The target was the putative bacterial mRNA interferase YoeB.

Target sequence: MSSVNWKVKLTPQAEKDLKHWKKTNQQIFKKCLQILKKLETEPTNLENTGHPEWLRGRLAGCMSRRITQADRCVYQVIEEDKIIKVLQMRFHYDDH

Starting nanobody, numbered sequentially along the chain: EVQLVESGGGLVQTGGSLRLSCTASGSDVFSGFPGWYRQVPGTQYELVAGIVTSSYTLYEDSVKGRFTISRDNAKNTLYLQMNSLKPEDTGMYYCAGDSKRSGDTSWGQGTQVTVSS

Structure prediction before any mutation:
Amino acid sequence: MSSVNWKVKLTPQAEKDLKHWKKTNQQIFKKCLQILKKLETEPTNLENTGHPEWLRGRLAGCMSRRITQADRCVYQVIEEDKIIKVLQMRFHYDDH
Amino acid sequence: EVQLVESGGGLVQTGGSLRLSCTASGSDVFSGFPGWYRQVPGTQYELVAGIVTSSYTLYEDSVKGRFTISRDNAKNTLYLQMNSLKPEDTGMYYCAGDSKRSGDTSWGQGTQVTVSS
Repeated sequence: MSSVNWKVKLTPQAEKDLKHWKKTNQQIFKKCLQILKKLETEPTNLENTGHPEWLRGRLAGCMSRRITQADRCVYQVIEEDKIIKVLQMRFHYDDH
Repeated sequence: EVQLVESGGGLVQTGGSLRLSCTASGSDVFSGFPGWYRQVPGTQYELVAGIVTSSYTLYEDSVKGRFTISRDNAKNTLYLQMNSLKPEDTGMYYCAGDSKRSGDTSWGQGTQVTVSS
């Protein structure tokens, strides 16, 4: 099965989170990079690392992946355009 | 064993442009997080620009919109196009890469950029 590259885009908040990790924790920063690169080819594969899961409620259409015990990468899957919009890469989310 | 060779630095007037190049001797050195860093004397190194994915590039806020990082995989070369240069851009610029396979990080020896008023 040939891989399809998705366009990975970060919101201003997600970019701020990534820069935060670059400045404060290189191991977490490298984990963030691994996740972002994986989103480029397999954004919806539930067997990937980080315990990927679909979110609900206000975040329907989004998925999350674990970065640390306390931090998640939350991203929107825009299938029509093959775009992954990363909403945050720090802290936990609220999907009520 | 990997060598990174930077070129393109020099003296330029405010508002001018420079294009930095960095050629690597190994094909895997840019597979992780290739980027350009700079150091102003008396400060720590700061990331200027780095390539995260094929569609997302991270820039330091002060250079966003003025600098463009790119690479040419056929030439194994990383570029930094620097436009609208300001005196505060003065510093030593370093190319860096890391191997996704080995995890090894490689740095060049640096190229000086000096922006005069």

All structures and outcomes described here were computed, and none has been tested by experiment.

Relative to the starting design, L to Q at position 58 was predicted to make the nanobody a much poorer binder. In CDR2, L58 had lain against the target's helical residues E15 and K19, and with glutamine no reliable binding arrangement emerged. Both target residues have hydrocarbon stems beneath their charged tips, which probably suited leucine better than a polar amide.

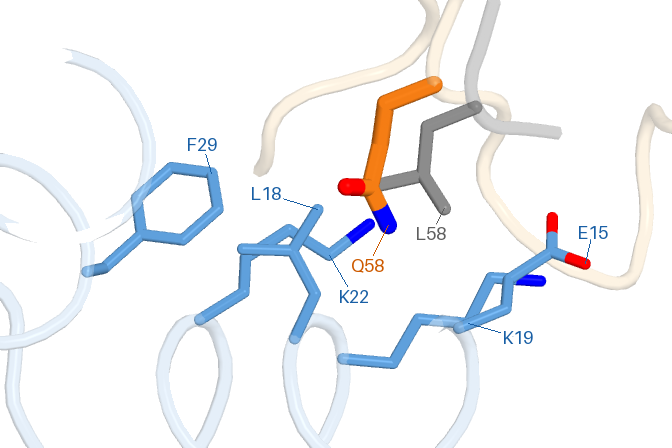
L to Q at position 58 beside target E15, L18, K19, K22 and F29, with the old side chain gray, the new one orange and target residues blue. The close-ups each come from a single predicted structure, whose polar contacts are dashed; the text follows the consensus of the predictions, so the two can differ.

The substitution of S to L at position 54, in CDR2, was neutral with respect to predicted affinity. Leucine kept the backbone hydrogen bond to target E40 and exchanged serine's other hydrogen bond for nonpolar contact with that residue. The binder's T53 and S55 also formed bonds to E40, perhaps compensating for the loss. Serine was retained.

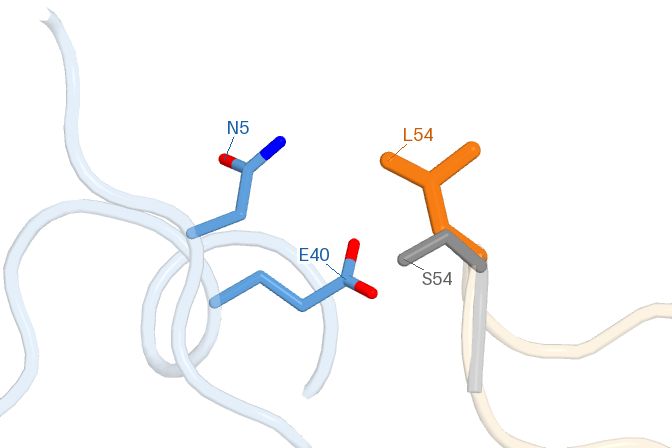
S to L at position 54, with target N5 and E40.

The mutant carrying G to S at position 103 looked like an improvement in the predictions. This CDR3 glycine had made no consistent contact, whereas serine grazed target K30, and the binder's framework residue Y37 came to rest against target K22. Such light contact hardly explained the gain, although serine may have steadied the loop by restricting its backbone. This mutant became the running best.

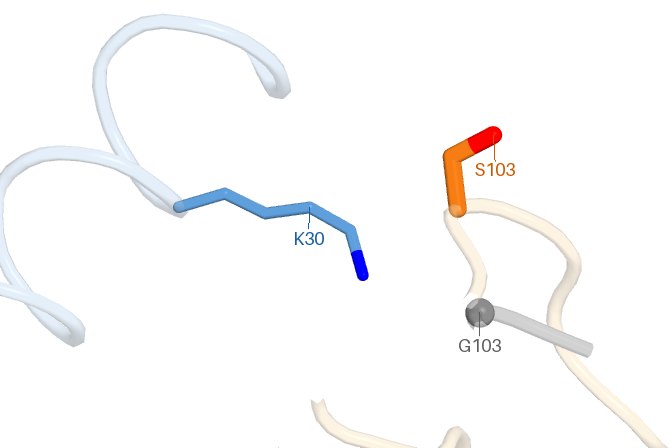
G to S at position 103, with target K30.

Changing Y to H at position 56, in CDR2, seemed to help predicted binding. Tyrosine had touched target L10 and hydrogen-bonded to E15. Histidine preserved both interactions, added close contact with K9 and E15, and formed a hydrogen bond to the backbone of L10. Its compact ring, with two nitrogens, apparently suited a spot where a target strand runs beside a helix.

Nearby, the binder's T53 left target L36 and bonded to the backbone of V8. Binder G32 and V52 lost contacts with target K37 and L33, respectively, and binder K100 came close to K37. Histidine was carried forward.

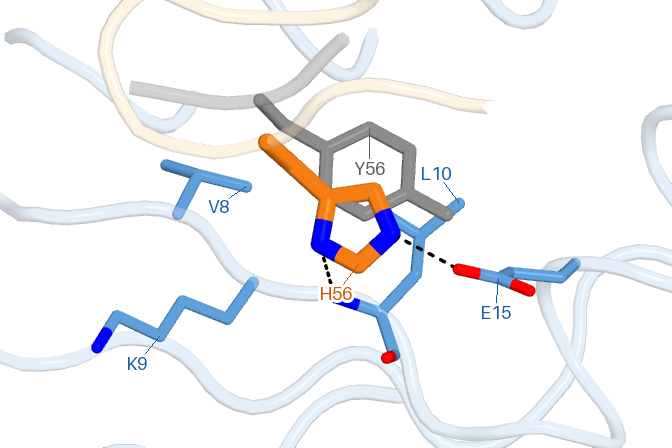
Y to H at position 56, with target V8, K9, L10 and E15.

Relative to the running best, V to S at position 52 gave a far poorer binder in the model. This CDR2 valine had nestled against target L10 and L18, and the serine mutant could not be placed on the target with confidence. A small hydroxyl-bearing side chain was presumably a poor partner for two leucines.

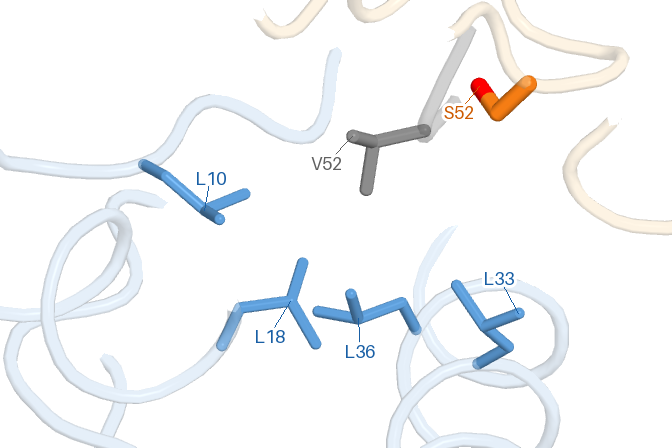
V to S at position 52, overlaid on the earlier design's pose, with target L10, L18, L33 and L36.

The substitution of L to W at position 58 sharply reduced predicted affinity. In place of leucine's fit against target E15 and K19, the model found no dependable pose. Tryptophan is also hydrophobic, so the result suggested that size and shape mattered as well as nonpolar character.

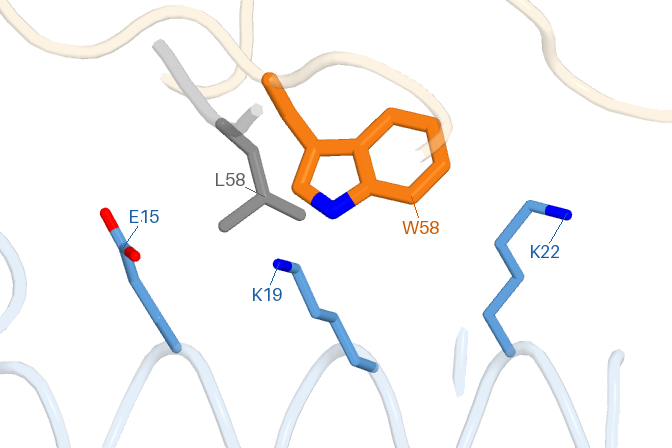
L to W at position 58, with target E15, K19 and K22.

The mutant with L to K at position 58 looked like a large step backward in the predictions. Lysine might in principle have paired with target E15, but it also brought positive charge toward K19 and lacked leucine's branched, nonpolar end. No convincing complex was obtained.

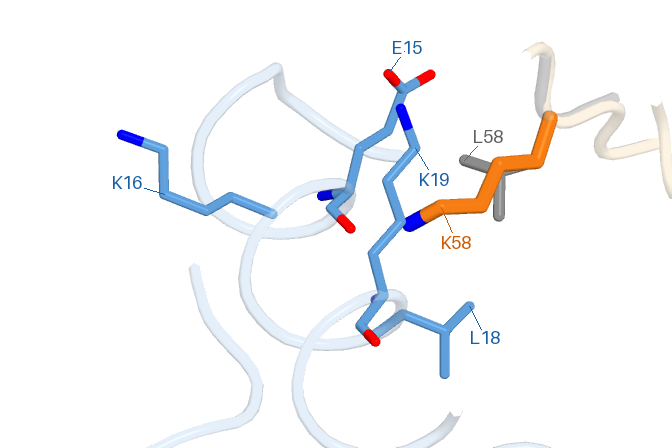
L to K at position 58, overlaid on the earlier design's pose, with target E15, K16, L18 and K19.

Changing F to V at position 33, in CDR1, seemed to hurt predicted binding badly. Phenylalanine had covered F29 and L33 on a target helix. Valine touched L33 and K37 but not F29, and the nanobody shifted: its L47 took up contact with F29, its Y37 lost target K22, and its V52 traded target L18 for L33. The phenyl ring had probably helped to fix the orientation of the whole binder.

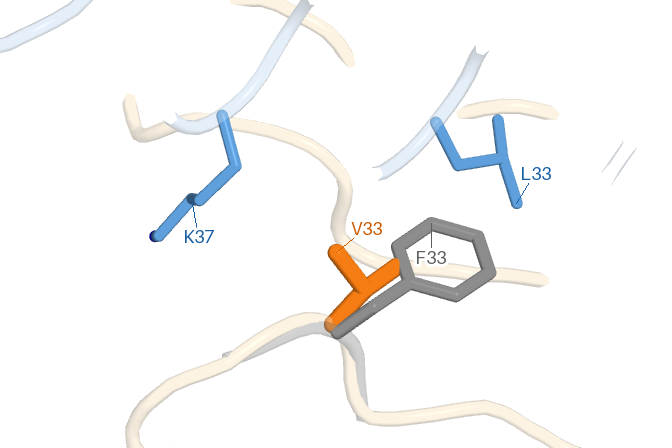
F to V at position 33, with the old binder overlaid on the new pose and target L33 and K37 drawn.

Relative to the running best, S to Q at position 55 made the nanobody a poorer predicted binder. This CDR2 serine had sat against K7 and K9 on a target strand. Glutamine retained only K7, and the binder's neighboring H56 also lost K9. The longer side chain may have kept the loop from settling closely against the strand.

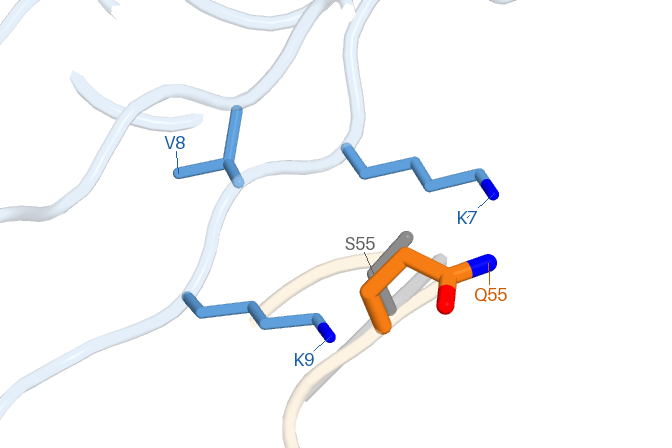
S to Q at position 55, with target K7, V8 and K9.

The substitution of K to G at position 100, in CDR3, enhanced predicted affinity. The binder's lysine had pressed against target K37, placing two positive charges together. Glycine made only a glancing contact with target Q34, so the benefit most likely came from relieving repulsion. This mutant became the running best.

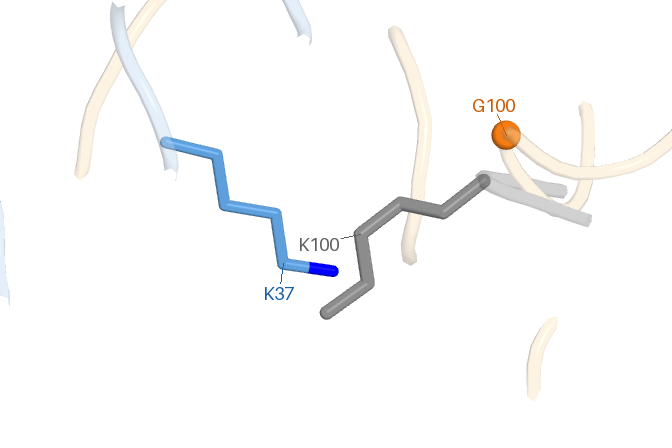
K to G at position 100, with target K37.

The mutant with S to F at position 102 looked about even with the running best in the predictions. The CDR3 serine had only brushed target K30, while phenylalanine spread across K30, L33 and Q34. The contacts did not reveal why this broader coverage brought no benefit. Serine was kept.

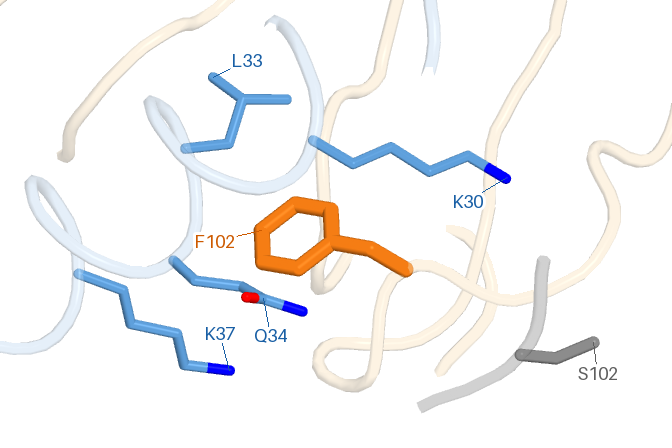
S to F at position 102, with the old binder overlaid on the new pose and target K30, L33, Q34 and K37 drawn.

Changing F to Y at position 33 seemed to do considerable harm to predicted binding. Tyrosine stayed on target L33 but lost F29, and the binder's S55 lost target K9. The added hydroxyl may have been hard to accommodate on this nonpolar patch. Both valine and tyrosine had given up F29, pointing to that contact as an important one.

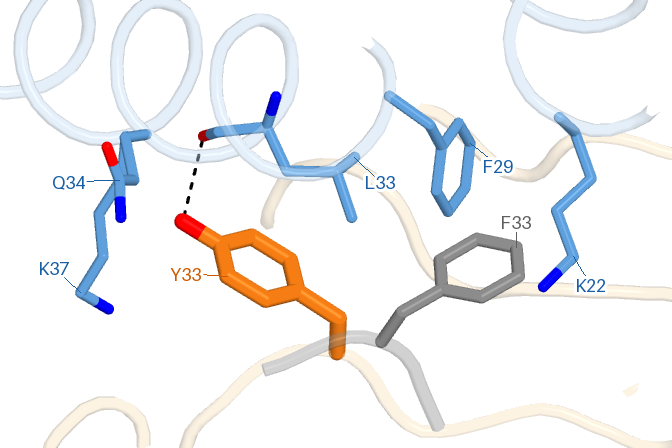
F to Y at position 33, with target K22, F29, L33, Q34 and K37.

Relative to the running best, S to L at position 102 yielded an equivalent predicted binder. Leucine made fuller contact with target K30 than serine had, and the binder's T53 gained contact with target E40. As with phenylalanine, extra hydrophobic bulk was tolerated without being rewarded, and serine remained.

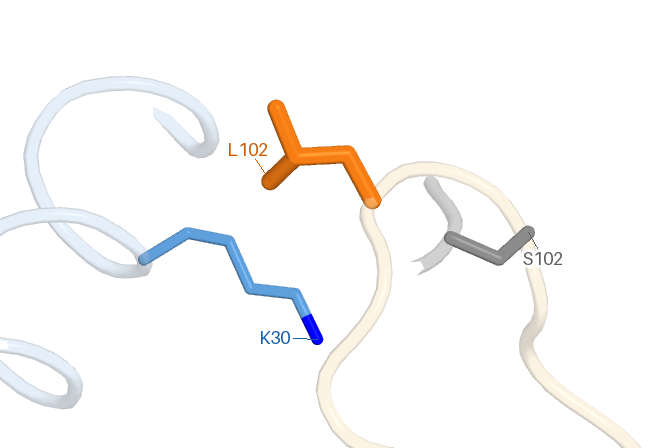
S to L at position 102, with target K30.

The substitution of L to P at position 58 greatly reduced predicted affinity, leaving no trustworthy pose. Proline probably could not reproduce leucine's reach toward target E15 and K19. It also lacks a backbone amide hydrogen and may have distorted this stretch of the nanobody.

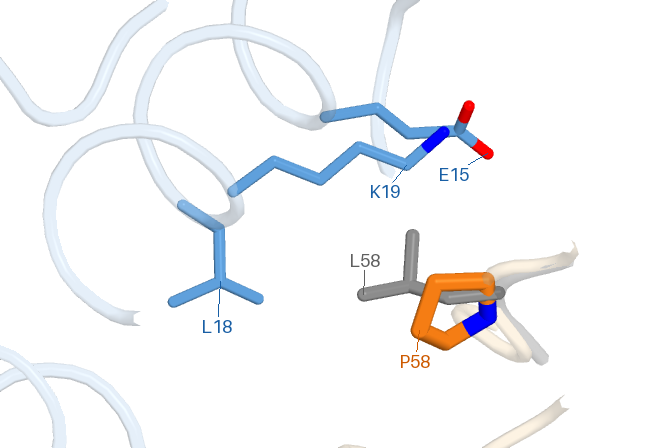
L to P at position 58, overlaid on the earlier design's pose, with target E15, L18 and K19.

The mutant with L to Q at position 58, now made from the running best, looked like a major setback in the predictions. Once again the binding arrangement was uncertain. The substitutions accumulated elsewhere had evidently not eased the dependence on leucine's contact with target E15 and K19.

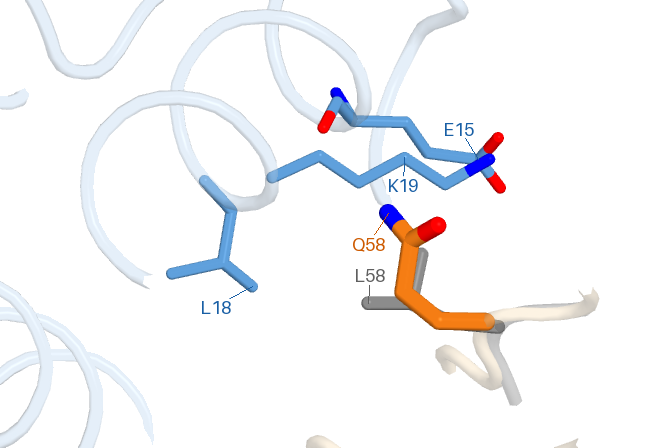
L to Q at position 58, overlaid on the earlier design's pose, with target E15, L18 and K19.

Changing G to I at position 100 seemed to do nothing for predicted binding. Where glycine had skimmed target Q34, isoleucine lay against L33 and Q34 and made a backbone hydrogen bond to Q34, while binder S99 bonded to target K30. That two such different uncharged residues fared alike supported the idea that lysine's charge had been the liability. Glycine was retained.

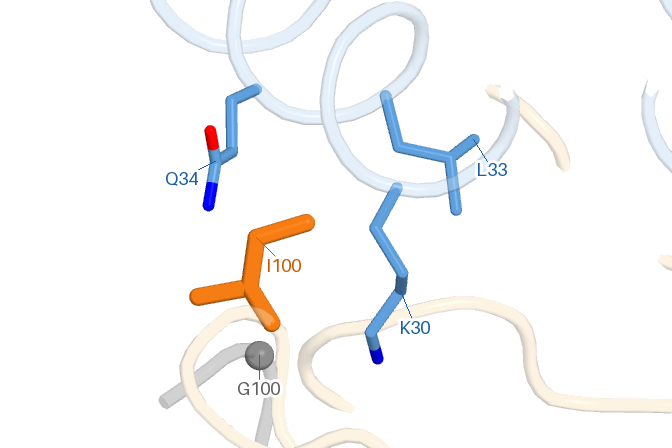
G to I at position 100, with target K30, L33 and Q34.

The best design overall combined G to S at position 103, Y to H at position 56 and K to G at position 100. It was predicted to bind far better than the starting nanobody, with a confidently modelled interface.

Final sequence: EVQLVESGGGLVQTGGSLRLSCTASGSDVFSGFPGWYRQVPGTQYELVAGIVTSSHTLYEDSVKGRFTISRDNAKNTLYLQMNSLKPEDTGMYYCAGDSGRSSDTSWGQGTQVTVSS

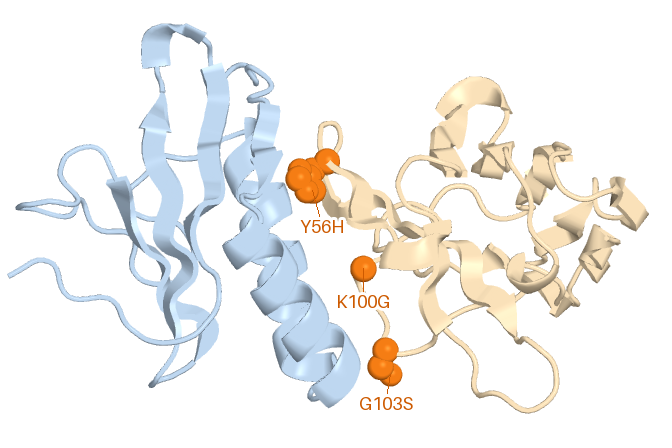
The final complex, with the target pale blue, the binder pale orange and side chains that differ from the start as orange spheres.

For this target, the predictions favored three closely fitted nonpolar side chains on the binder: F33 against target F29 and L33, V52 against L18, and L58 against E15 and K19. Every replacement tried at these positions was costly. Along the target's strand, they favored a small serine at binder position 55 and a histidine at 56 that bonded to both E15 and the L10 backbone. Further polar links joined binder Y37 to target K22, T53 to V8, S54 to E40, and Y59 and D61 to K19, although only position 54 among these was varied.

In CDR3, the predictions favored an uncharged residue at position 100 and serine over glycine at 103, whose backbone bonded to target K30 in the final model. They argued against disturbing the three nonpolar anchors, placing glutamine's extra length at 55, or setting positive charge beside target K37. Larger hydrophobic side chains at 54, 100 and 102 added contact without improving predicted binding.